The surface that the binder covered was made largely of loops, which offered a mixture of hydrophobic side chains, polar groups and exposed backbone. It belonged to a DUF1540 domain-containing protein from Actinomycetes, and the starting design was a helical minibinder of 68 residues.

Target sequence: MADMPRILDCSVTSCSYNKDKNCGAAAITVGYSTSCTTFIPLTVKGGLERAKPFVGACQKADCVHNSALECTAAAISVGAGTADCLSFEAR

Starting binder: SSMSDEEFLEKFARYHPAIEMLLIEGLYEEARELYEELKNLSPEELQEKQKEVYRSIIRKIREKRRRQ

A model of the two together, with the target as the first chain:
Amino acid sequence: MADMPRILDCSVTSCSYNKDKNCGAAAITVGYSTSCTTFIPLTVKGGLERAKPFVGACQKADCVHNSALECTAAAISVGAGTADCLSFEAR
Amino acid sequence: SSMSDEEFLEKFARYHPAIEMLLIEGLYEEARELYEELKNLSPEELQEKQKEVYRSIIRKIREKRRRQ
């Protein structure tokens, strides 16, 4: 609970860091639109071999889980379509 | 320029999100300094430092916002 939230899975299969719904980035940033801004749509897959990604920062201040750029959720998932944080909850 | 896409993705996965946050906040000197520090770390060193890197950049952003 004191650690930054884990990324349980990511449904954005077009992201170069997505391998079998696992994220290969060291961390992600959630932007103002609730979307993962770490998303990168190259035609090849890559990233860290055994990443344990977490939410490094979140810019969506309207989320009940956002405490001054930090996410207080236990974990999140990234949804298809817009790469949105599925744990977002408006105040 | 002739870095493979796989090598590019690996390097970007290590530091891009932290550097991106600083750039978005206009902390360019801090972003350049962090990039120089991170690019020379081994994968093991970088993995161990990730949480502290994010805590450090959040502190810098909070401090900048308080001064404005």

None of these binders was made or assayed; structures and binding outcomes alike were computed. Each variant was built from, and compared with, the best design so far, called the baseline.

According to the prediction, the A13Q variant bound better than the starting design. In the binder's first helix, Ala13 had touched target Tyr17, Gly47 and Leu48 and shared a main-chain hydrogen bond with target Ala26. Glutamine kept the Tyr17 contacts and used its side chain to bond to the Ala26 backbone. An amide plausibly suited this loop's exposed peptide groups, and A13Q joined the baseline.

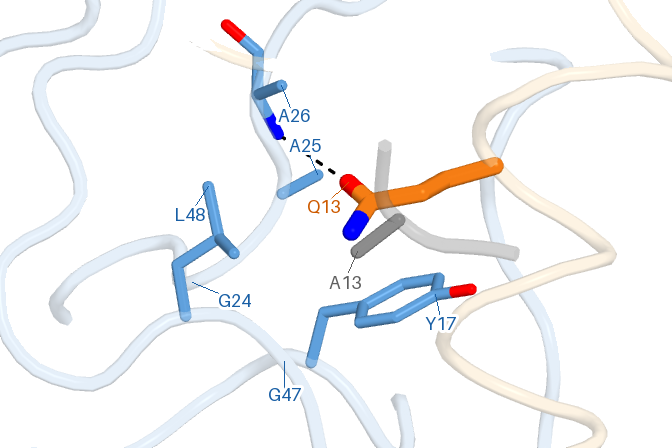
A13Q beside target Tyr17, Ala26 and Leu48, with the old side chain gray, the new one orange and target residues blue. These views use one predicted model apiece and draw its polar contacts as dashes; the text goes by what most predictions agree on, which may be fewer bonds.

The predicted affinity for L9I was essentially unaltered. Like leucine, isoleucine at this first-helix position lay against target Ser16, Leu42, Val44 and Gly46, although it lost touch with Tyr17 and Ile40. The patch seemed to accept either aliphatic shape, and the baseline kept leucine.

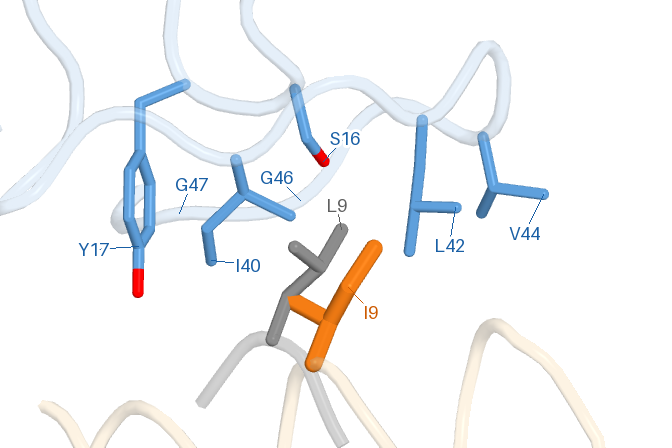
L9I among target Ser16, Tyr17, Leu42 and Val44.

Set against the baseline, a variant combining P43M and I61Y was modelled to bind more weakly. In the third helix, methionine settled onto target Leu48, which proline had only grazed, while tyrosine added target Ala68 to isoleucine's contact with Leu69. However, the first helix lost some packing on target Tyr17, Leu42 and Val44, which may have outweighed those gains. Neither change could be blamed alone, and both were dropped.

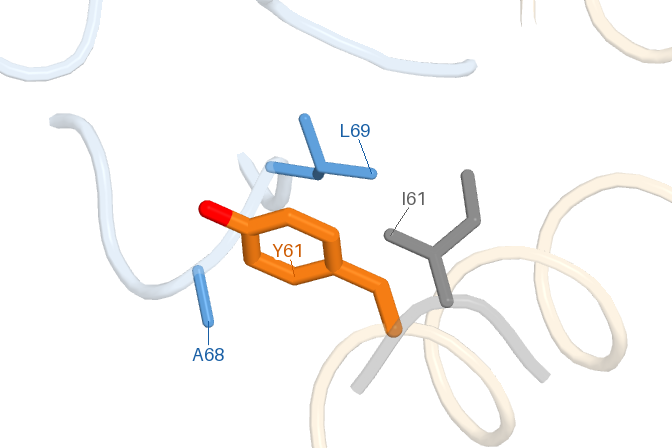
I61Y next to target Ala68 and Leu69.

The prediction had R14L binding better than the baseline. In the first helix, arginine had made no lasting target contact, and leucine only brushed target Ala26 and Leu48. Removing an unpaired charge near a hydrophobic residue might have helped, but such light contacts explained little. R14L was carried forward.

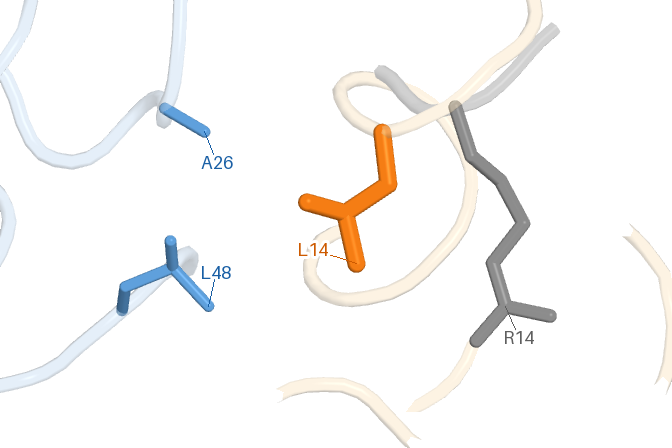
R14L near target Ala26 and Leu48.

Computed affinity for R62Y was severely compromised. This third-helix arginine had formed a salt bridge with target Glu70 and hydrogen bonds to the backbone of Ser67 and Ala68. Tyrosine retained only the packing on Ala68, suggesting that a neutral ring could not replace a charged donor.

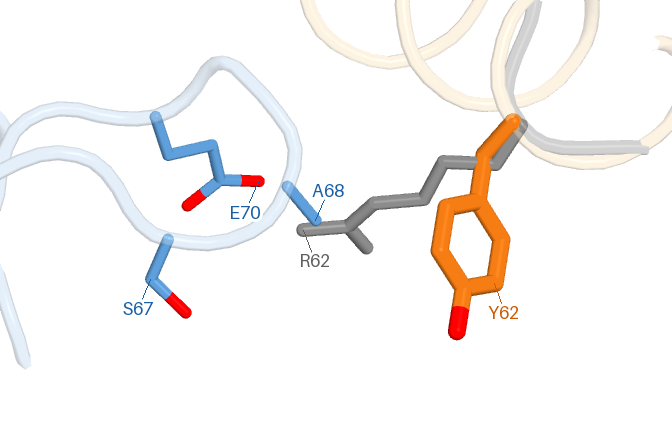
R62Y with target Ser67, Ala68 and Glu70.

Compared with the baseline, M21W was expected to bind far more weakly. Methionine had reached from the first helix to target Thr29, Ala57 and Gln59. Tryptophan kept the latter two but exchanged Thr29 for Leu69, perhaps because its double ring was too large to sit in the same place.

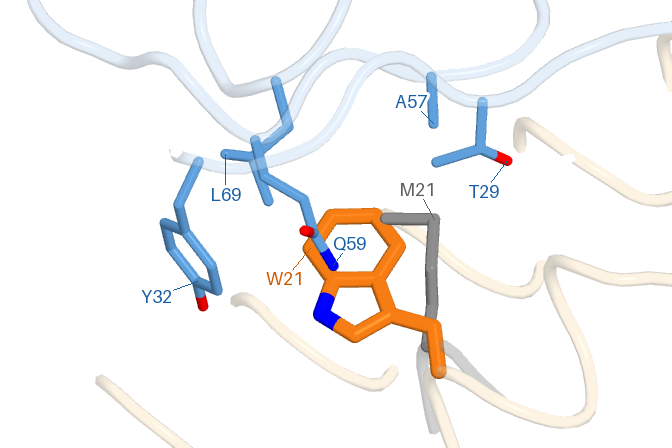
M21W among target Thr29, Ala57, Gln59 and Leu69.

According to the prediction, Y54I bound far worse than the baseline. The third-helix tyrosine had spread over target Ala27, Thr29, Gly56 and Ala57, whereas isoleucine met only Met4 and Gly56. A broad ring probably covered these small residues better than a short, branched chain could.

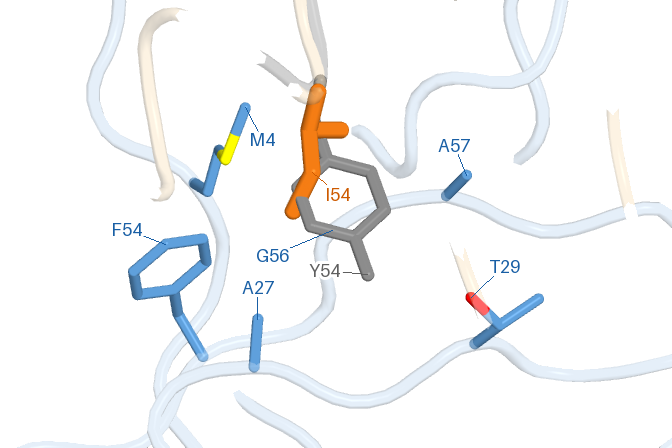
Y54I with target Met4, Ala27, Thr29 and Gly56.

Modelled affinity for Q13M was reduced. Methionine packed against target Ser16, Tyr17 and Gly46, but glutamine's hydrogen bond to the Ala26 backbone disappeared and the binder shifted position. Hydrophobic contact apparently did not make up for the amide.

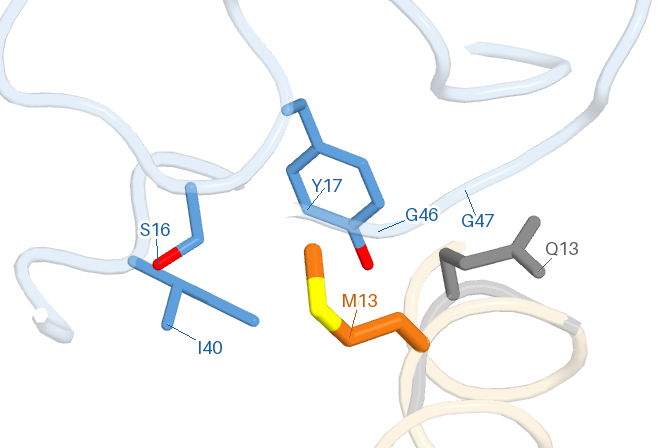
Q13M near target Ser16, Tyr17 and Gly46, with the old binder overlaid on the new pose.

Next to the baseline, R55E was predicted to bind much more weakly. The third-helix arginine had only skimmed target Met1, Ala2 and Met4, yet with glutamate the binder could not be placed reliably. Repulsion from nearby target Asp3 was one possible cause, though there were no trustworthy new contacts to check.

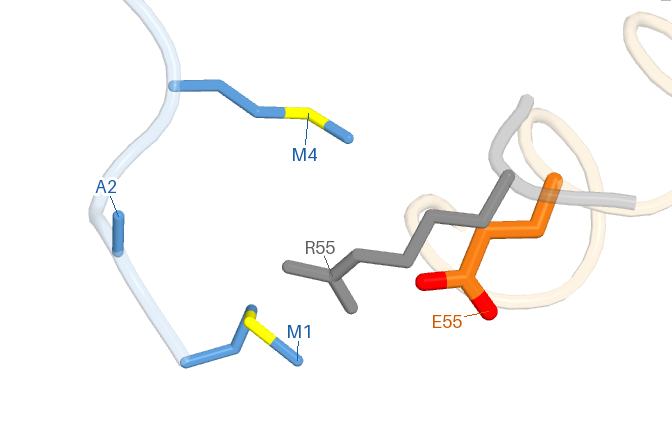
R55E beside target Met1, Ala2 and Met4.

By the prediction, M21F together with I58K bound far better than the baseline. Phenylalanine kept methionine's partners, target Thr29, Ala57 and Gln59. In the third helix, lysine preserved isoleucine's packing on target Ala57, Leu69 and Glu70, while adding a salt bridge to Glu70 and a hydrogen bond to the Gly56 backbone. A hydrocarbon stem with a charged tip can do both jobs. Binder Asp5 also gained hydrogen bonds to target Thr43. Both changes entered the baseline, and their contributions could not be separated.

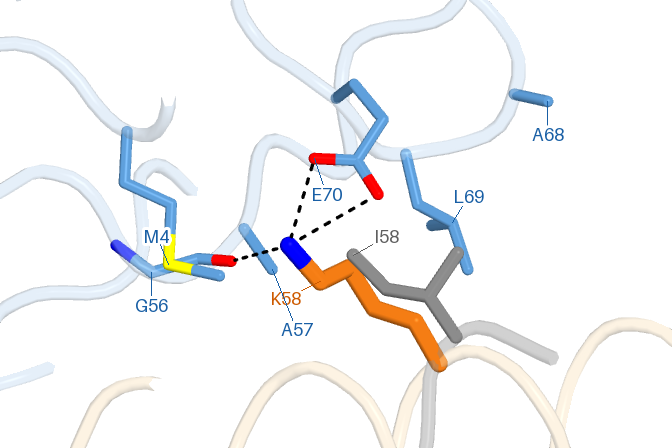
I58K among target Gly56, Ala57, Leu69 and Glu70.

Predicted affinity for F21R fell sharply. Arginine left the ring's site on target Thr29, Ala57 and Gln59 for Glu70 and the Gly56 backbone, and the binder moved. Those were the partners of binder Lys58 in the baseline, so the change may have traded useful packing for competition between positive charges.

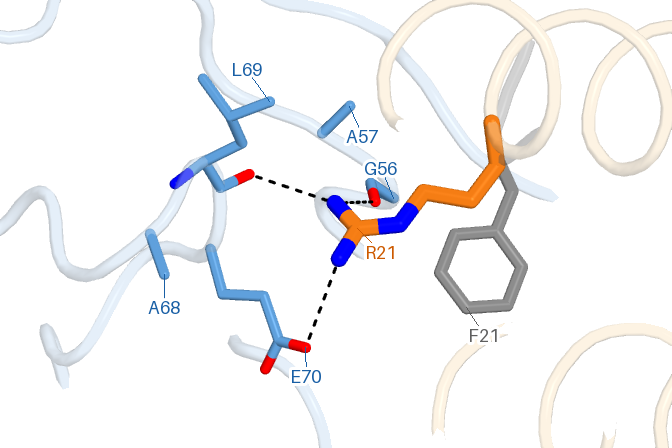
F21R near target Gly56, Ala57 and Glu70, with the old binder overlaid on the new pose.

Against the baseline, E25K was computed to bind far more weakly. The first-helix glutamate had hydrogen-bonded to target Tyr32 and Gln59, whereas lysine bonded to the Ala68 backbone. Lysine's charged tip cannot accept hydrogen bonds, which likely made it a poor substitute.

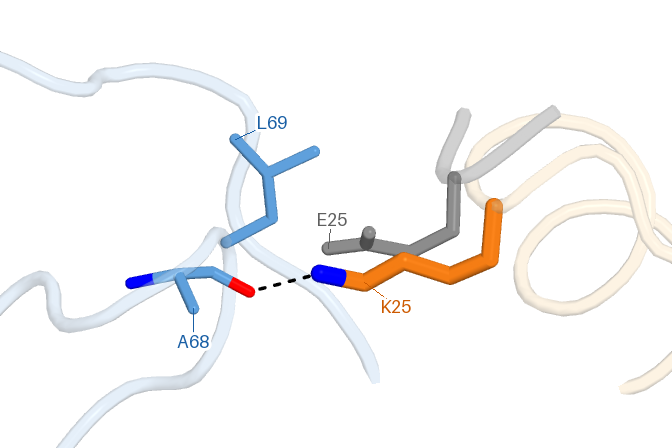
E25K near target Ala68 and Leu69, with the old binder overlaid on the new pose.

The prediction put the pair F21H and Y54I far below the baseline in binding. The original rings had covered target Thr29, Ala57 and Gln59, and Met4, Ala27 and Gly56, respectively; the variant found no dependable placement. Y54I had already been damaging alone, so histidine's share remained unknown.

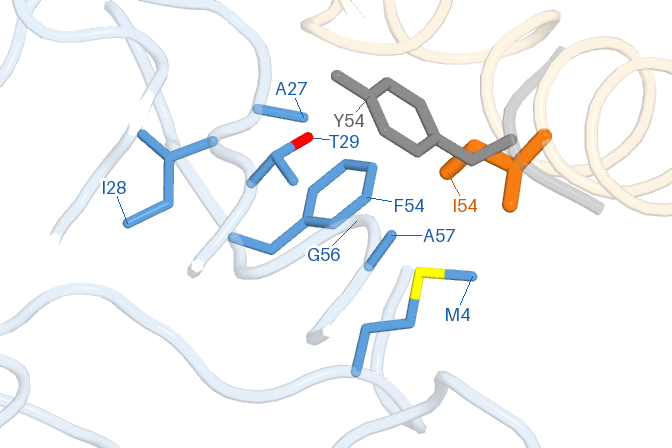
Y54I among target Met4, Ala27, Phe54 and Gly56.

Expected affinity for the reversion Q13A was greatly reduced. In this baseline, glutamine bonded to the backbone of target Gly47 and touched Leu48. Alanine lost both interactions, despite regaining its main-chain bond to target Ala26. This again suggested that the loops favored a side chain able to bond to their backbone.

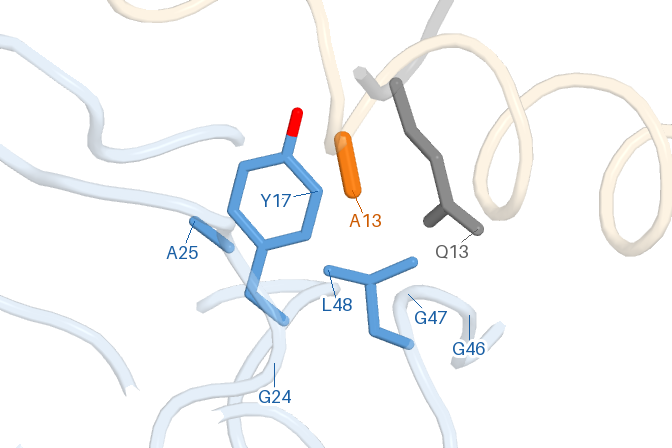
Q13A beside target Tyr17, Gly47 and Leu48.

Relative to the baseline, E25A was modelled to bind much more weakly. Alanine gave up the hydrogen bonds to target Tyr32 and Gln59 and found no stable partner. Since both alanine and lysine fared badly, the loss of glutamate's bonds seemed a likelier common cause than positive charge.

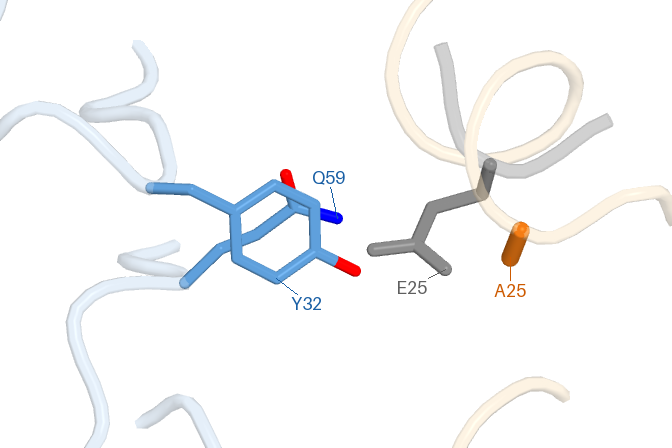
E25A with target Tyr32 and Gln59.

According to the prediction, Q13F bound far worse than the baseline. The ring lay against target Ser16, Tyr17, Leu42, Val44 and Gly46, but glutamine's bond to the Gly47 backbone was gone. As with methionine, packing appeared unable to replace a well-placed polar group.

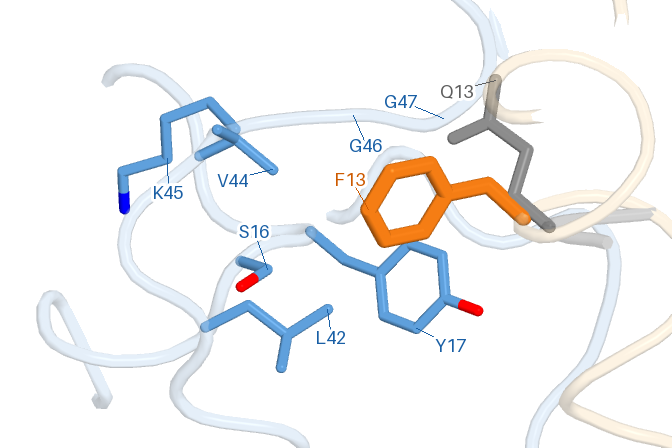
Q13F among target Tyr17, Leu42, Val44 and Gly47.

Computed affinity for E6Q combined with F21Y was badly compromised. Binder position 6, in the first helix, hardly met target Val44 before or after, and tyrosine kept phenylalanine's contacts with target Thr29, Ala57 and Gln59. The contacts did not explain the loss. Burying a hydroxyl might have been costly, but neither change was tried alone.

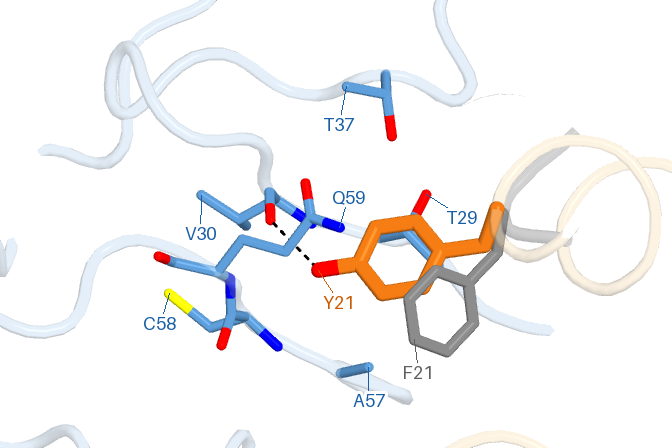
F21Y beside target Thr29, Ala57 and Gln59.

Set against the baseline, K58R was predicted to bind far more weakly. Arginine reproduced lysine's packing, its bond to target Gly56 and its salt bridge with Glu70, so the local contacts offered no explanation. Elsewhere, binder His16, Pro17 and Arg55 lost interactions with target Thr38, Ala27 and Asp3, respectively, hinting that the bulkier tip disturbed the wider fit.

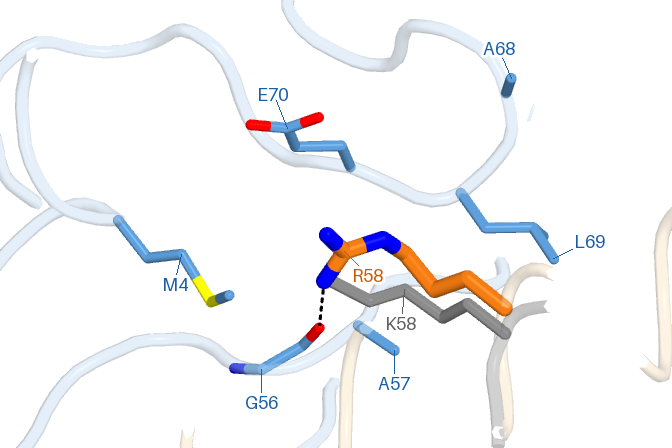
K58R among target Gly56, Ala57, Leu69 and Glu70.

The best design overall carried A13Q, R14L, M21F and I58K. It was predicted to bind far better than the starting design, with a confidently modelled interface.

Final binder: SSMSDEEFLEKFQLYHPAIEFLLIEGLYEEARELYEELKNLSPEELQEKQKEVYRSIKRKIREKRRRQ

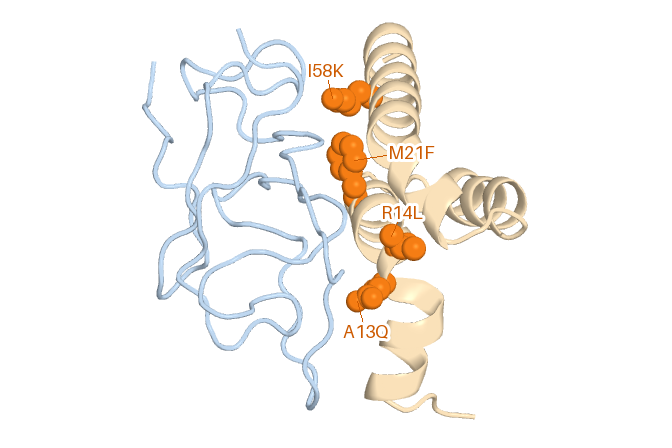
The final complex, with the target pale blue, the binder pale orange and side chains that differ from the start as orange spheres.

Along the binder's first helix, the predictions favored an amide at position 13 to bond with the target's loop backbone, leucine over arginine at 14, and glutamate at 25 to accept hydrogen bonds from target Tyr32 and Gln59. Position 9 tolerated leucine or isoleucine. Position 21 did best with a moderately sized hydrophobic side chain over target Thr29, Ala57 and Gln59. Along the third helix, they favored tyrosine's ring at 54, arginine at 55 near target Asp3, and lysine at 58 with arginine at 62 around target Glu70.

The predictions argued against nonpolar side chains at binder position 13, tryptophan or arginine at 21, and giving up the acid at 25, the ring at 54 or the positive charges at 55 and 62. Histidine and tyrosine at 21 were suspect, though seen only alongside other changes. Even arginine for lysine at 58 was disfavored, so this surface appeared to select for side-chain shape as well as charge.